# Replacements in a minibinder against phosphoribosylglycinamide formyltransferase 1

Target sequence: MGRGPIVFVTEGGEHIWAIINSLADRFGPFTVVLETPYAKRELLIRRARKLGWFSVIGQLGTMVLIRIGKRLLNGSIERIVAEEKLETRPRAGQEIVSVSSADGPELAETVRRLEPAVVFLAGCRLVSASTLAGIPCPVVNYHSGINPKYRGMNGGYWALATGDRENFGSTVHLVDAGVDTDAVLYQSRGTPGKSDTIASYAMRQAAFSRDICAKAIEDALSGTLAPIDTGLPSRQWYHPTVWGYLWTGIRRGVW

Starting binder sequence: GEPRFEITYEDLRKVFERAKGAKSKQEKMLYLSLFSVLFFFRRRGLKLSREFVEELKEEYREAFEAFGLDFSDMEELFDELFDN

Backbone model:
């Protein structure tokens, strides 16, 4: 007897809670599956294997700037929150199921127990084909970037840094098993605030992307999910190195 | 109020000198990463609380450990820059 329409999967984050709470306003409360993030050491090692240690050390500085910068520069984030009337923390009574990883048997078991009509991923690790095989309903994901052109990390930043400001935005896409590129369902585009930086772009993007998340859920619930072809080239992006970040900021005014 | 640390040109110079004396390429690049972070804080006029200094130190400790590097020299540098 399937009675839970939505299961939302995340590692957390203020901009993700802004989306969760917006969706709860539209669809009523739902269960959030909260995963434990990778340890920083494990994340660095995994990225060093893929990109080499030189790039990862360069990216470390930017990761530090983003994490500490959110706290030091939270005036910009607080302004977005006030302007957009966002709720960036779990509400009282929010049902949370903690798992060690979004990828693995814990997610599939939780989905089997709750029997949702849709699984919504946002701000969590990649979910493997084997985990997806255990999920009998549509799986969609929110991404802070205009896919497929800005896959990976900091899609909003990279759109601005490359002079492609019209593609500052977010994507909701279908998550498929296998190796194929996941299909775009909806995209939202907006403009960063004058004081926004790499530390606040994700919050700005979440604020103007609440509606596309709701639309994707409506389509999943009504069985009308219909992917589109964006016509955009595909590219994977990573955190900028701190050196590249400083250069682009000084030269082009994009921070 | 608690004292807040302002990054000076001399602080940046000290970090760069430690990078020049680093024992490996990985260690040198970690010092240059720290230099760039502190340069950003100085450029933005940001003052750091002791809490933020400890968080920053812990970020670099974890990176040194991930690459099998000894953090004691950089820990000493943090003490030099941010002790009264």
């Amino acid at each position: 007897m399937g009675r839970g329409p939505i299961v939302f999967v995340t590692e957390g984050g203020e901009h993700i809670w802004a989306i969760i709470n917006s969706l709860a306003d539209r669809f009523g409360p739902f269960t959030v599956v909260l995963e434990t993030p990778y340890a920083k050491r494990e994340l660095l090692i995994r990225r060093a294997r893929k990109l080499g240690w030189f790039s990862v050390i360069g990216q470390l500085g930017t990761m530090v700037l983003i994490r500490i910068g959110k706290r030091l520069l939270n005036g910009s984030i607080e302004r977005i929150v006030a302007e957009e009337k966002l709720e960036t923390r779990p509400r009282a009574g929010q049902e949370i199921v903690s798992v060690s990883s979004a990828d693995g048997p814990e997610l599939a078991e939780t989905v089997r127990r709750l029997e949702p009509a849709v699984v919504f991923l946002a701000g969590c690790r990649l979910v493997s084909a084997s985990t997806l095989a255990g999920i009998p309903c549509p799986v969609v994901n929110y991404h802070s970037g205009i896919n497929p052109k800005y896959r990976g990390m900091n899609g909003g930043y990279w759109a601005l840094a490359t002079g492609d400001r019209e593609n500052f935005g977010s994507t909701v896409h279908l998550v498929d098993a296998g190796v194929d590129t996941d299909a775009v369902l909806y995209q939202s585009r907006g403009t960063p605030g004058k004081s926004d930086t790499i530390a606040s772009y994700a919050m700005r993007q979440a604020a103007f992307s609440r509606d596309i998340c709701a639309k994707a859920i409506e389509d999943a619930l009504s069985g009308t999910l219909a992917p589109i072809d964006t016509g955009l080239p595909s590219r994977q992006w990573y955190h900028p190195t701190v050196w590249g970040y400083l250069w682009t900021g000084i030269r082009r005014g994009v921070w | 109020g608690e004292p807040r640390f302002e990054i000076t040109y001399e602080d940046l110079r000290k970090v760069f000198e430690r990078a020049k004396g680093a024992k490996s390429k990985q260690e040198k690049m970690l010092y240059l990463s720290l230099f760039s972070v502190l340069f950003f804080f100085r450029r933005r006029g940001l003052k750091l609380s002791r809490e933020f200094v400890e968080e920053l130190k812990e970020e670099y400790r974890e990176a040194f450990e991930a690459f099998g590097l000894d953090f004691s020299d950089m820990e000493e540098l943090f003490d030099e820059l941010f002790d009264n």

All structures and effects on binding described here are computational predictions, not laboratory measurements.

## Trial 1: V37I

For this binder, V37I is predicted to hinder binding. In binder helix 2, valine rests against target G61 and L65. Isoleucine keeps G61 but trades L65 for V64, and binder L46 loses target L72. The extra methyl group may shift the packing rather than add to it. The starting design remains the running best.

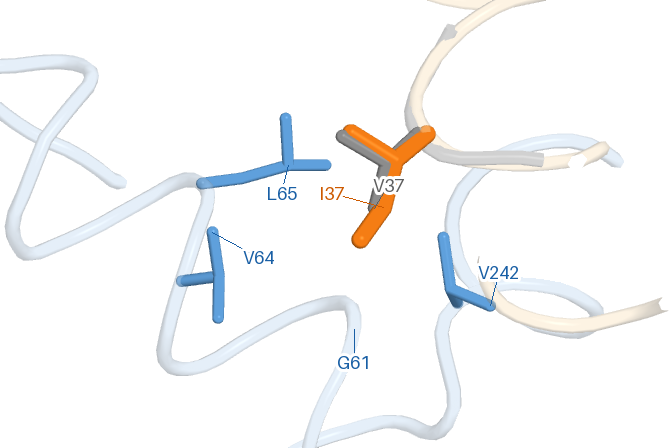
Binder V37I near target G61, V64, L65 and V242, with the old side chain gray, the new one orange and target residues blue. Only one of the repeated predictions is pictured each time, with dashes for its possible hydrogen bonds; the discussion ignores those that don't recur across predictions.

## Trial 2: F40E and E59N

One would expect the F40E/E59N variant to bind about as tightly as the running best. In helix 2, glutamate at 40 keeps target L65 and L246 but loses Y245 and W255. In helix 3, asparagine at 59 exchanges salt bridges to target K40 and R67 for a hydrogen bond to R67. New contacts may compensate: binder S33 hydrogen-bonds to the target I57 backbone, and binder R43 meets target W255. Neither replacement is kept.

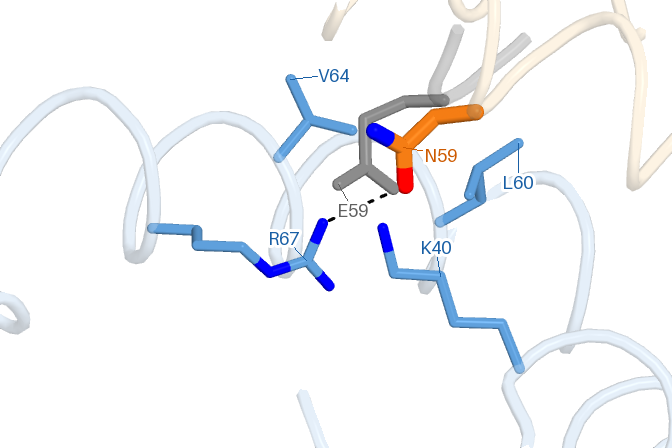
Binder E59N with target K40, L60, V64 and R67.

## Trial 3: L30F

With L30F, predicted binding comes out stronger than for the running best. Leucine in helix 2 contacts target I57, while phenylalanine also reaches L60. The broader ring plausibly covers more of this hydrophobic surface, outweighing the loss of binder S36's hydrogen bond to target W243 and binder V37's contact with target L65. L30F is carried forward.

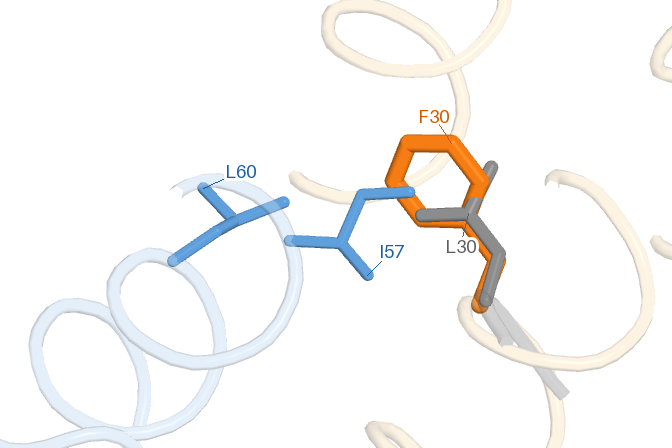
Binder L30F with target I57 and L60.

## Trial 4: V37A

Under V37A, computed affinity for the target goes down sharply. Alanine touches target L65 in place of G61. Elsewhere, contacts form and break, with binder F40 losing target Y245 and binder L56 losing target I68. Glycine has no side chain, so alanine may be too small to fill the space over G61. Valine stays.

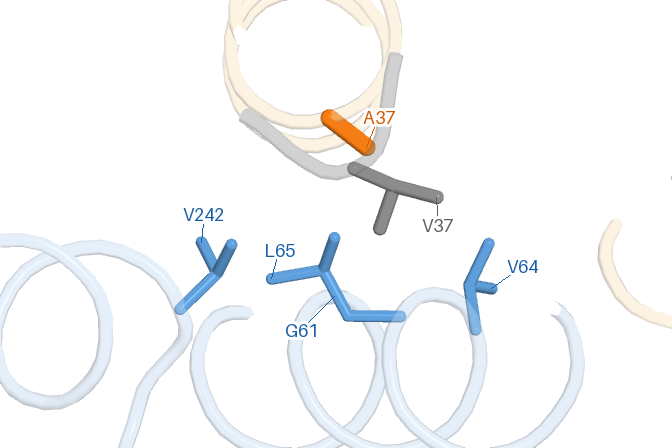
Binder V37A with target G61, V64, L65 and V242.

## Trial 5: E59T

In simulations of the complex, the E59T variant is predicted to bind far less favorably than the running best. Binder E59 forms salt bridges with target K40 and R67 and lies against V64, whereas the variant has no reliably placed binding mode. Lost charge may not be the whole cause, since asparagine was tolerated alongside F40E. Threonine's branched shape may suit the helix poorly or keep its hydroxyl from reaching R67. Glutamate stays.

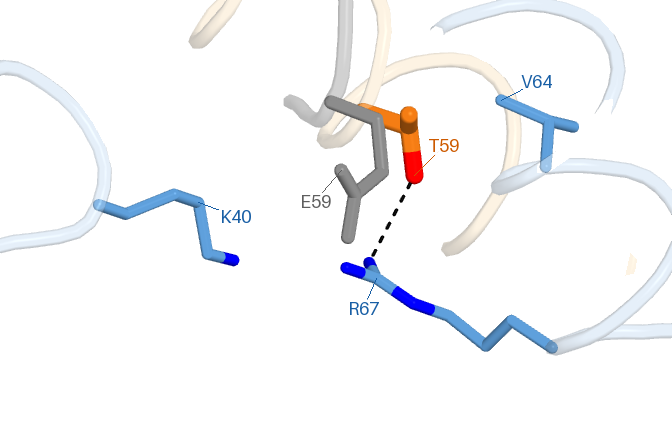
Binder E59T with target K40, V64 and R67.

## Trial 6: E65K and F67W

For this binder, E65K with F67W is predicted to hinder binding severely. In helix 3, E65 has no persistent target contact, while F67 nestles among target A48, W53, V56 and I57. The variant cannot be positioned with confidence. Tryptophan may crowd that patch, or lysine may be repelled by nearby target R41, but the effects cannot be separated. Both are discarded.

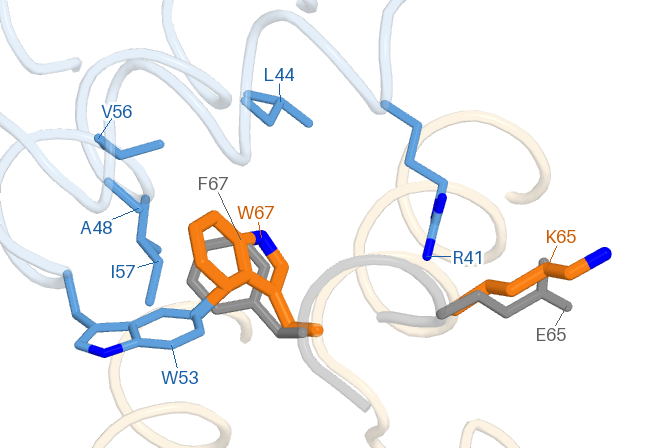
Binder F67W and E65K with target R41, L44, A48, W53, V56 and I57.

## Trial 7: V37I and F52D

One would expect the V37I/F52D variant to bind more tightly than the running best. Isoleucine at 37 now adds target V64 and L65 to G61. In helix 3, F52 lies against target R71 and L72; aspartate instead touches I68 and forms a salt bridge with R71, as binder E51 loses its own. V37I alone was unfavorable before L30F, so its value may depend on its surroundings, or the aspartate may supply the gain. Both are carried forward.

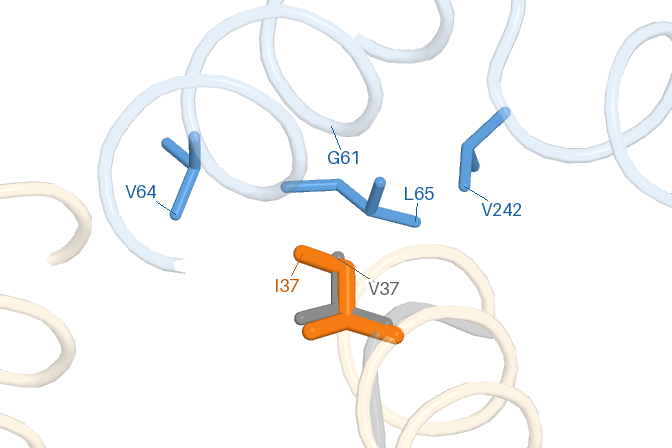
Binder V37I with target G61, V64, L65 and V242.

## Trial 8: F30R and F41A

With F30R and F41A, predicted binding comes out far weaker than for the running best. These helix 2 rings cover target I57 (from F30) and target I68 and L72 (from F41), and without them no dependable complex emerges. Arginine brings charge to a hydrophobic patch and alanine removes bulk, so either could be responsible. Both phenylalanines stay.

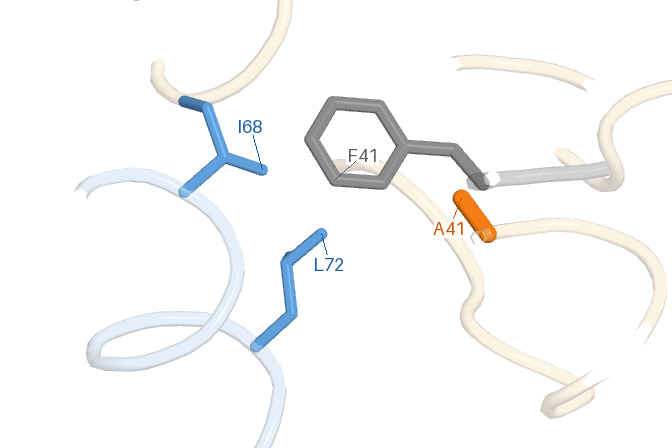
Binder F41A with target I68 and L72.

## Trial 9: E55K and A63E

Under E55K and A63E, computed affinity falls steeply, and the binder's placement becomes uncertain. In helix 3, E55 forms salt bridges with target R67 and R71, while A63 only grazes target L44 and L60. Lysine would face like charges, and glutamate would put a charge beside two leucines. Either may be costly, and neither is kept.

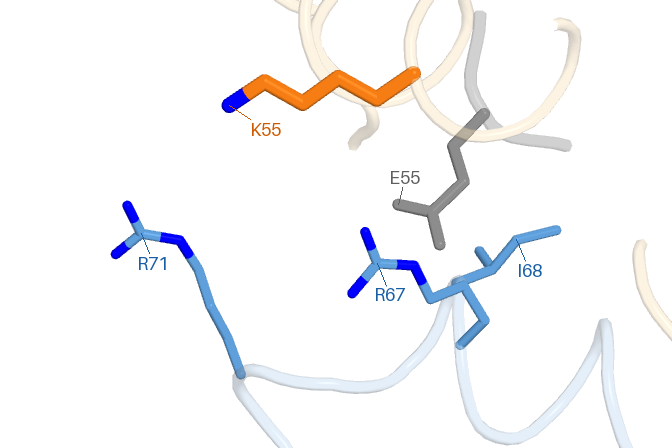
Binder E55K with target R67, I68 and R71.

## Trial 10: E55W and A66W

In simulations, the E55W/A66W variant is predicted to bind less favorably than the running best. Tryptophan at 55 lies against target V64, R67 and I68 but gives up the salt bridges to R67 and R71. At 66, also in helix 3, tryptophan adds target L60 to alanine's contacts with R41 and L44. The added surface may not repay the lost charge pairing, although neither replacement is tested alone. Both are dropped.

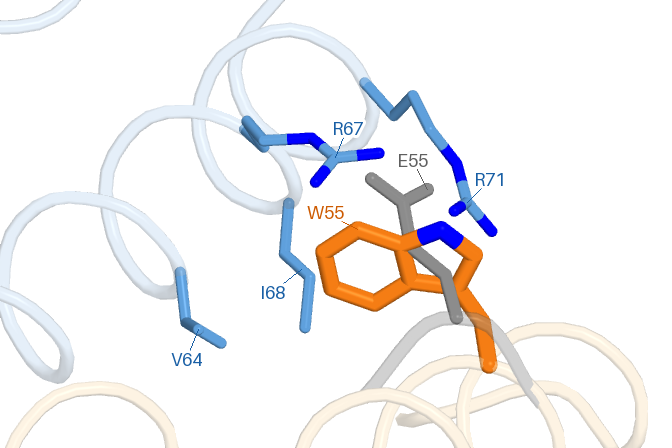
Binder E55W with target V64, R67, I68 and R71.

## Trial 11: Q26W

For this binder, Q26W is predicted to hinder binding. Both side chains contact target W53 from helix 2, but with tryptophan, binder K25 and M29 lose their hold on that ring. The bulky indole may displace its neighbors, a cost that a restored salt bridge from binder E51 to target R71 apparently fails to offset. Glutamine stays.

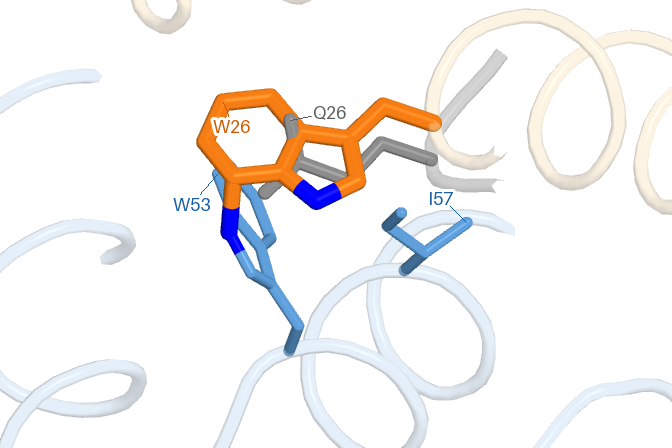
Binder Q26W with target W53 and I57.

## Trial 12: F30I

One would expect the F30I variant to bind more weakly than the running best. Both residues touch only target I57 here, so the contacts do not explain the difference. Since leucine also fared worse than phenylalanine, a flat ring may cover this surface better than an aliphatic chain. Phenylalanine stays.

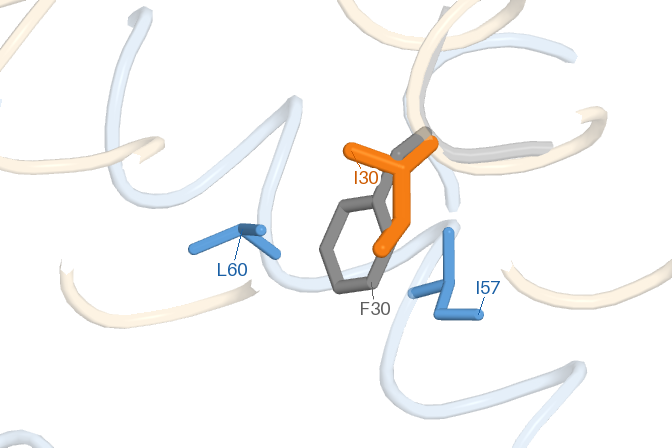
Binder F30I with target I57 and L60.

## Trial 13: M29A and R44F

With M29A and R44F, both in helix 2, predicted binding comes out stronger than for the running best. Alanine keeps methionine's contacts with target F54 and I57 but loses W53 and W243. Arginine at 44 only skims target L73, T197 and W255, whereas phenylalanine settles against L72 and W255. Binder F40 also gains target L72, and binder F41 gains target L65. A fuller aromatic cluster is a plausible cause, though neither replacement is isolated. Both are carried forward.

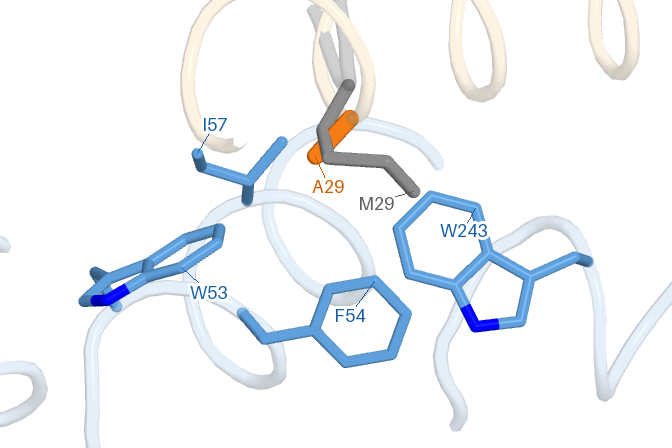
Binder M29A with target W53, F54, I57 and W243.

## Trial 14: K25P and L69I

Under K25P and L69I, computed affinity goes down. Proline, like lysine, touches target W53, and binder loop position 69 makes no lasting target contact with either side chain. The contacts offer no explanation, though proline could strain helix 2. Neither is kept.

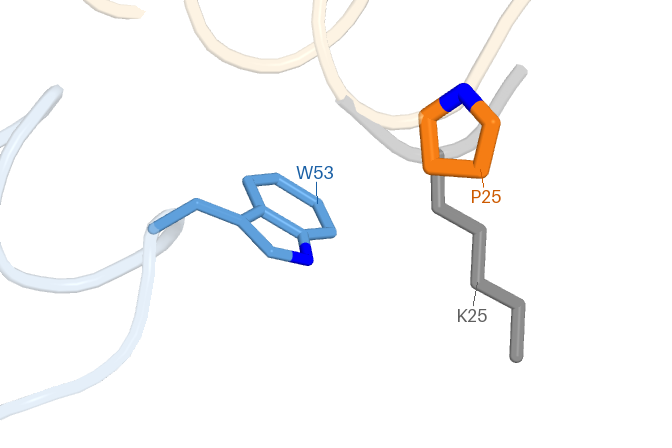
Binder K25P with target W53.

## Trial 15: Q26M

In the modelled complex, the Q26M variant is predicted to bind less favorably than the running best. Methionine preserves the contact with target W53, and binder F67 gains target A48, so the contacts leave the decline unexplained. Given the tryptophan result as well, this position may prefer a polar side chain. Glutamine stays.

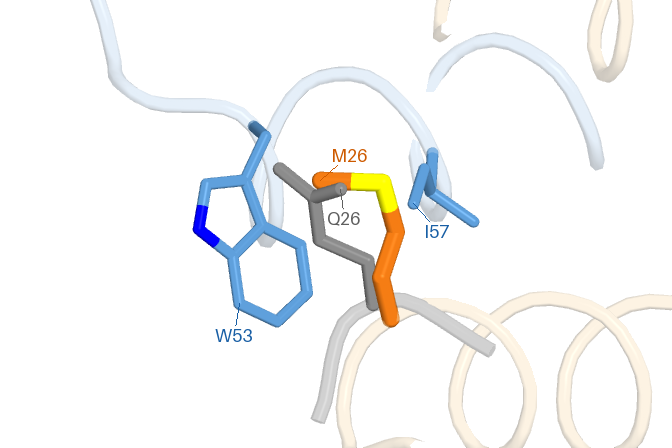
Binder Q26M with target W53 and I57.

## The final design

The overall best design comes from trial 13 and carries M29A, L30F, V37I, R44F and F52D. Its interface is modelled with confidence, and it is predicted to bind far better than the starting design.

Final binder sequence: GEPRFEITYEDLRKVFERAKGAKSKQEKAFYLSLFSILFFFRRFGLKLSREDVEELKEEYREAFEAFGLDFSDMEELFDELFDN

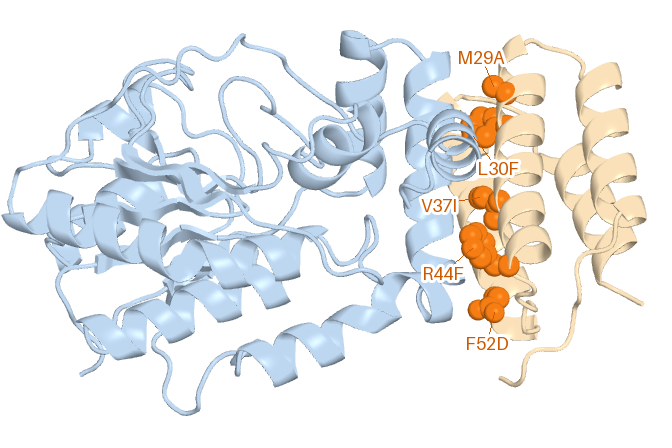
The final complex, with the target pale blue, the binder pale orange and side chains that differ from the start as orange spheres.

## What the predictions favor against this target

The predictions favor a hydrophobic face on binder helix 2. Phenylalanine at 30 covers target I57, joined by F67 from helix 3. Position 37 suits a branched side chain over target G61, with isoleucine favored only in the company of F30 and D52. Binder F40, F41 and F44 cover the patch formed by target L65, I68, L72 and W255, although F40E was tolerated in one pairing.

On helix 3, the predictions favor acidic residues facing the target's basic ones. In the final model, binder E55 pairs with target R67, E59 with K40 and R67, E62 with K40, and E65 with R41. Binder D52 makes no steady contact in that model, so its role is uncertain.

The single replacements to avoid are alanine at 37, threonine at 59, isoleucine at 30, and tryptophan or methionine at 26. Paired trials also caution, less specifically, against charge reversals on helix 3, tryptophan at 55, 66 or 67, charge at 30 or 63, alanine at 41 and proline at 25. Added hydrophobic bulk alone does not reliably improve predicted binding.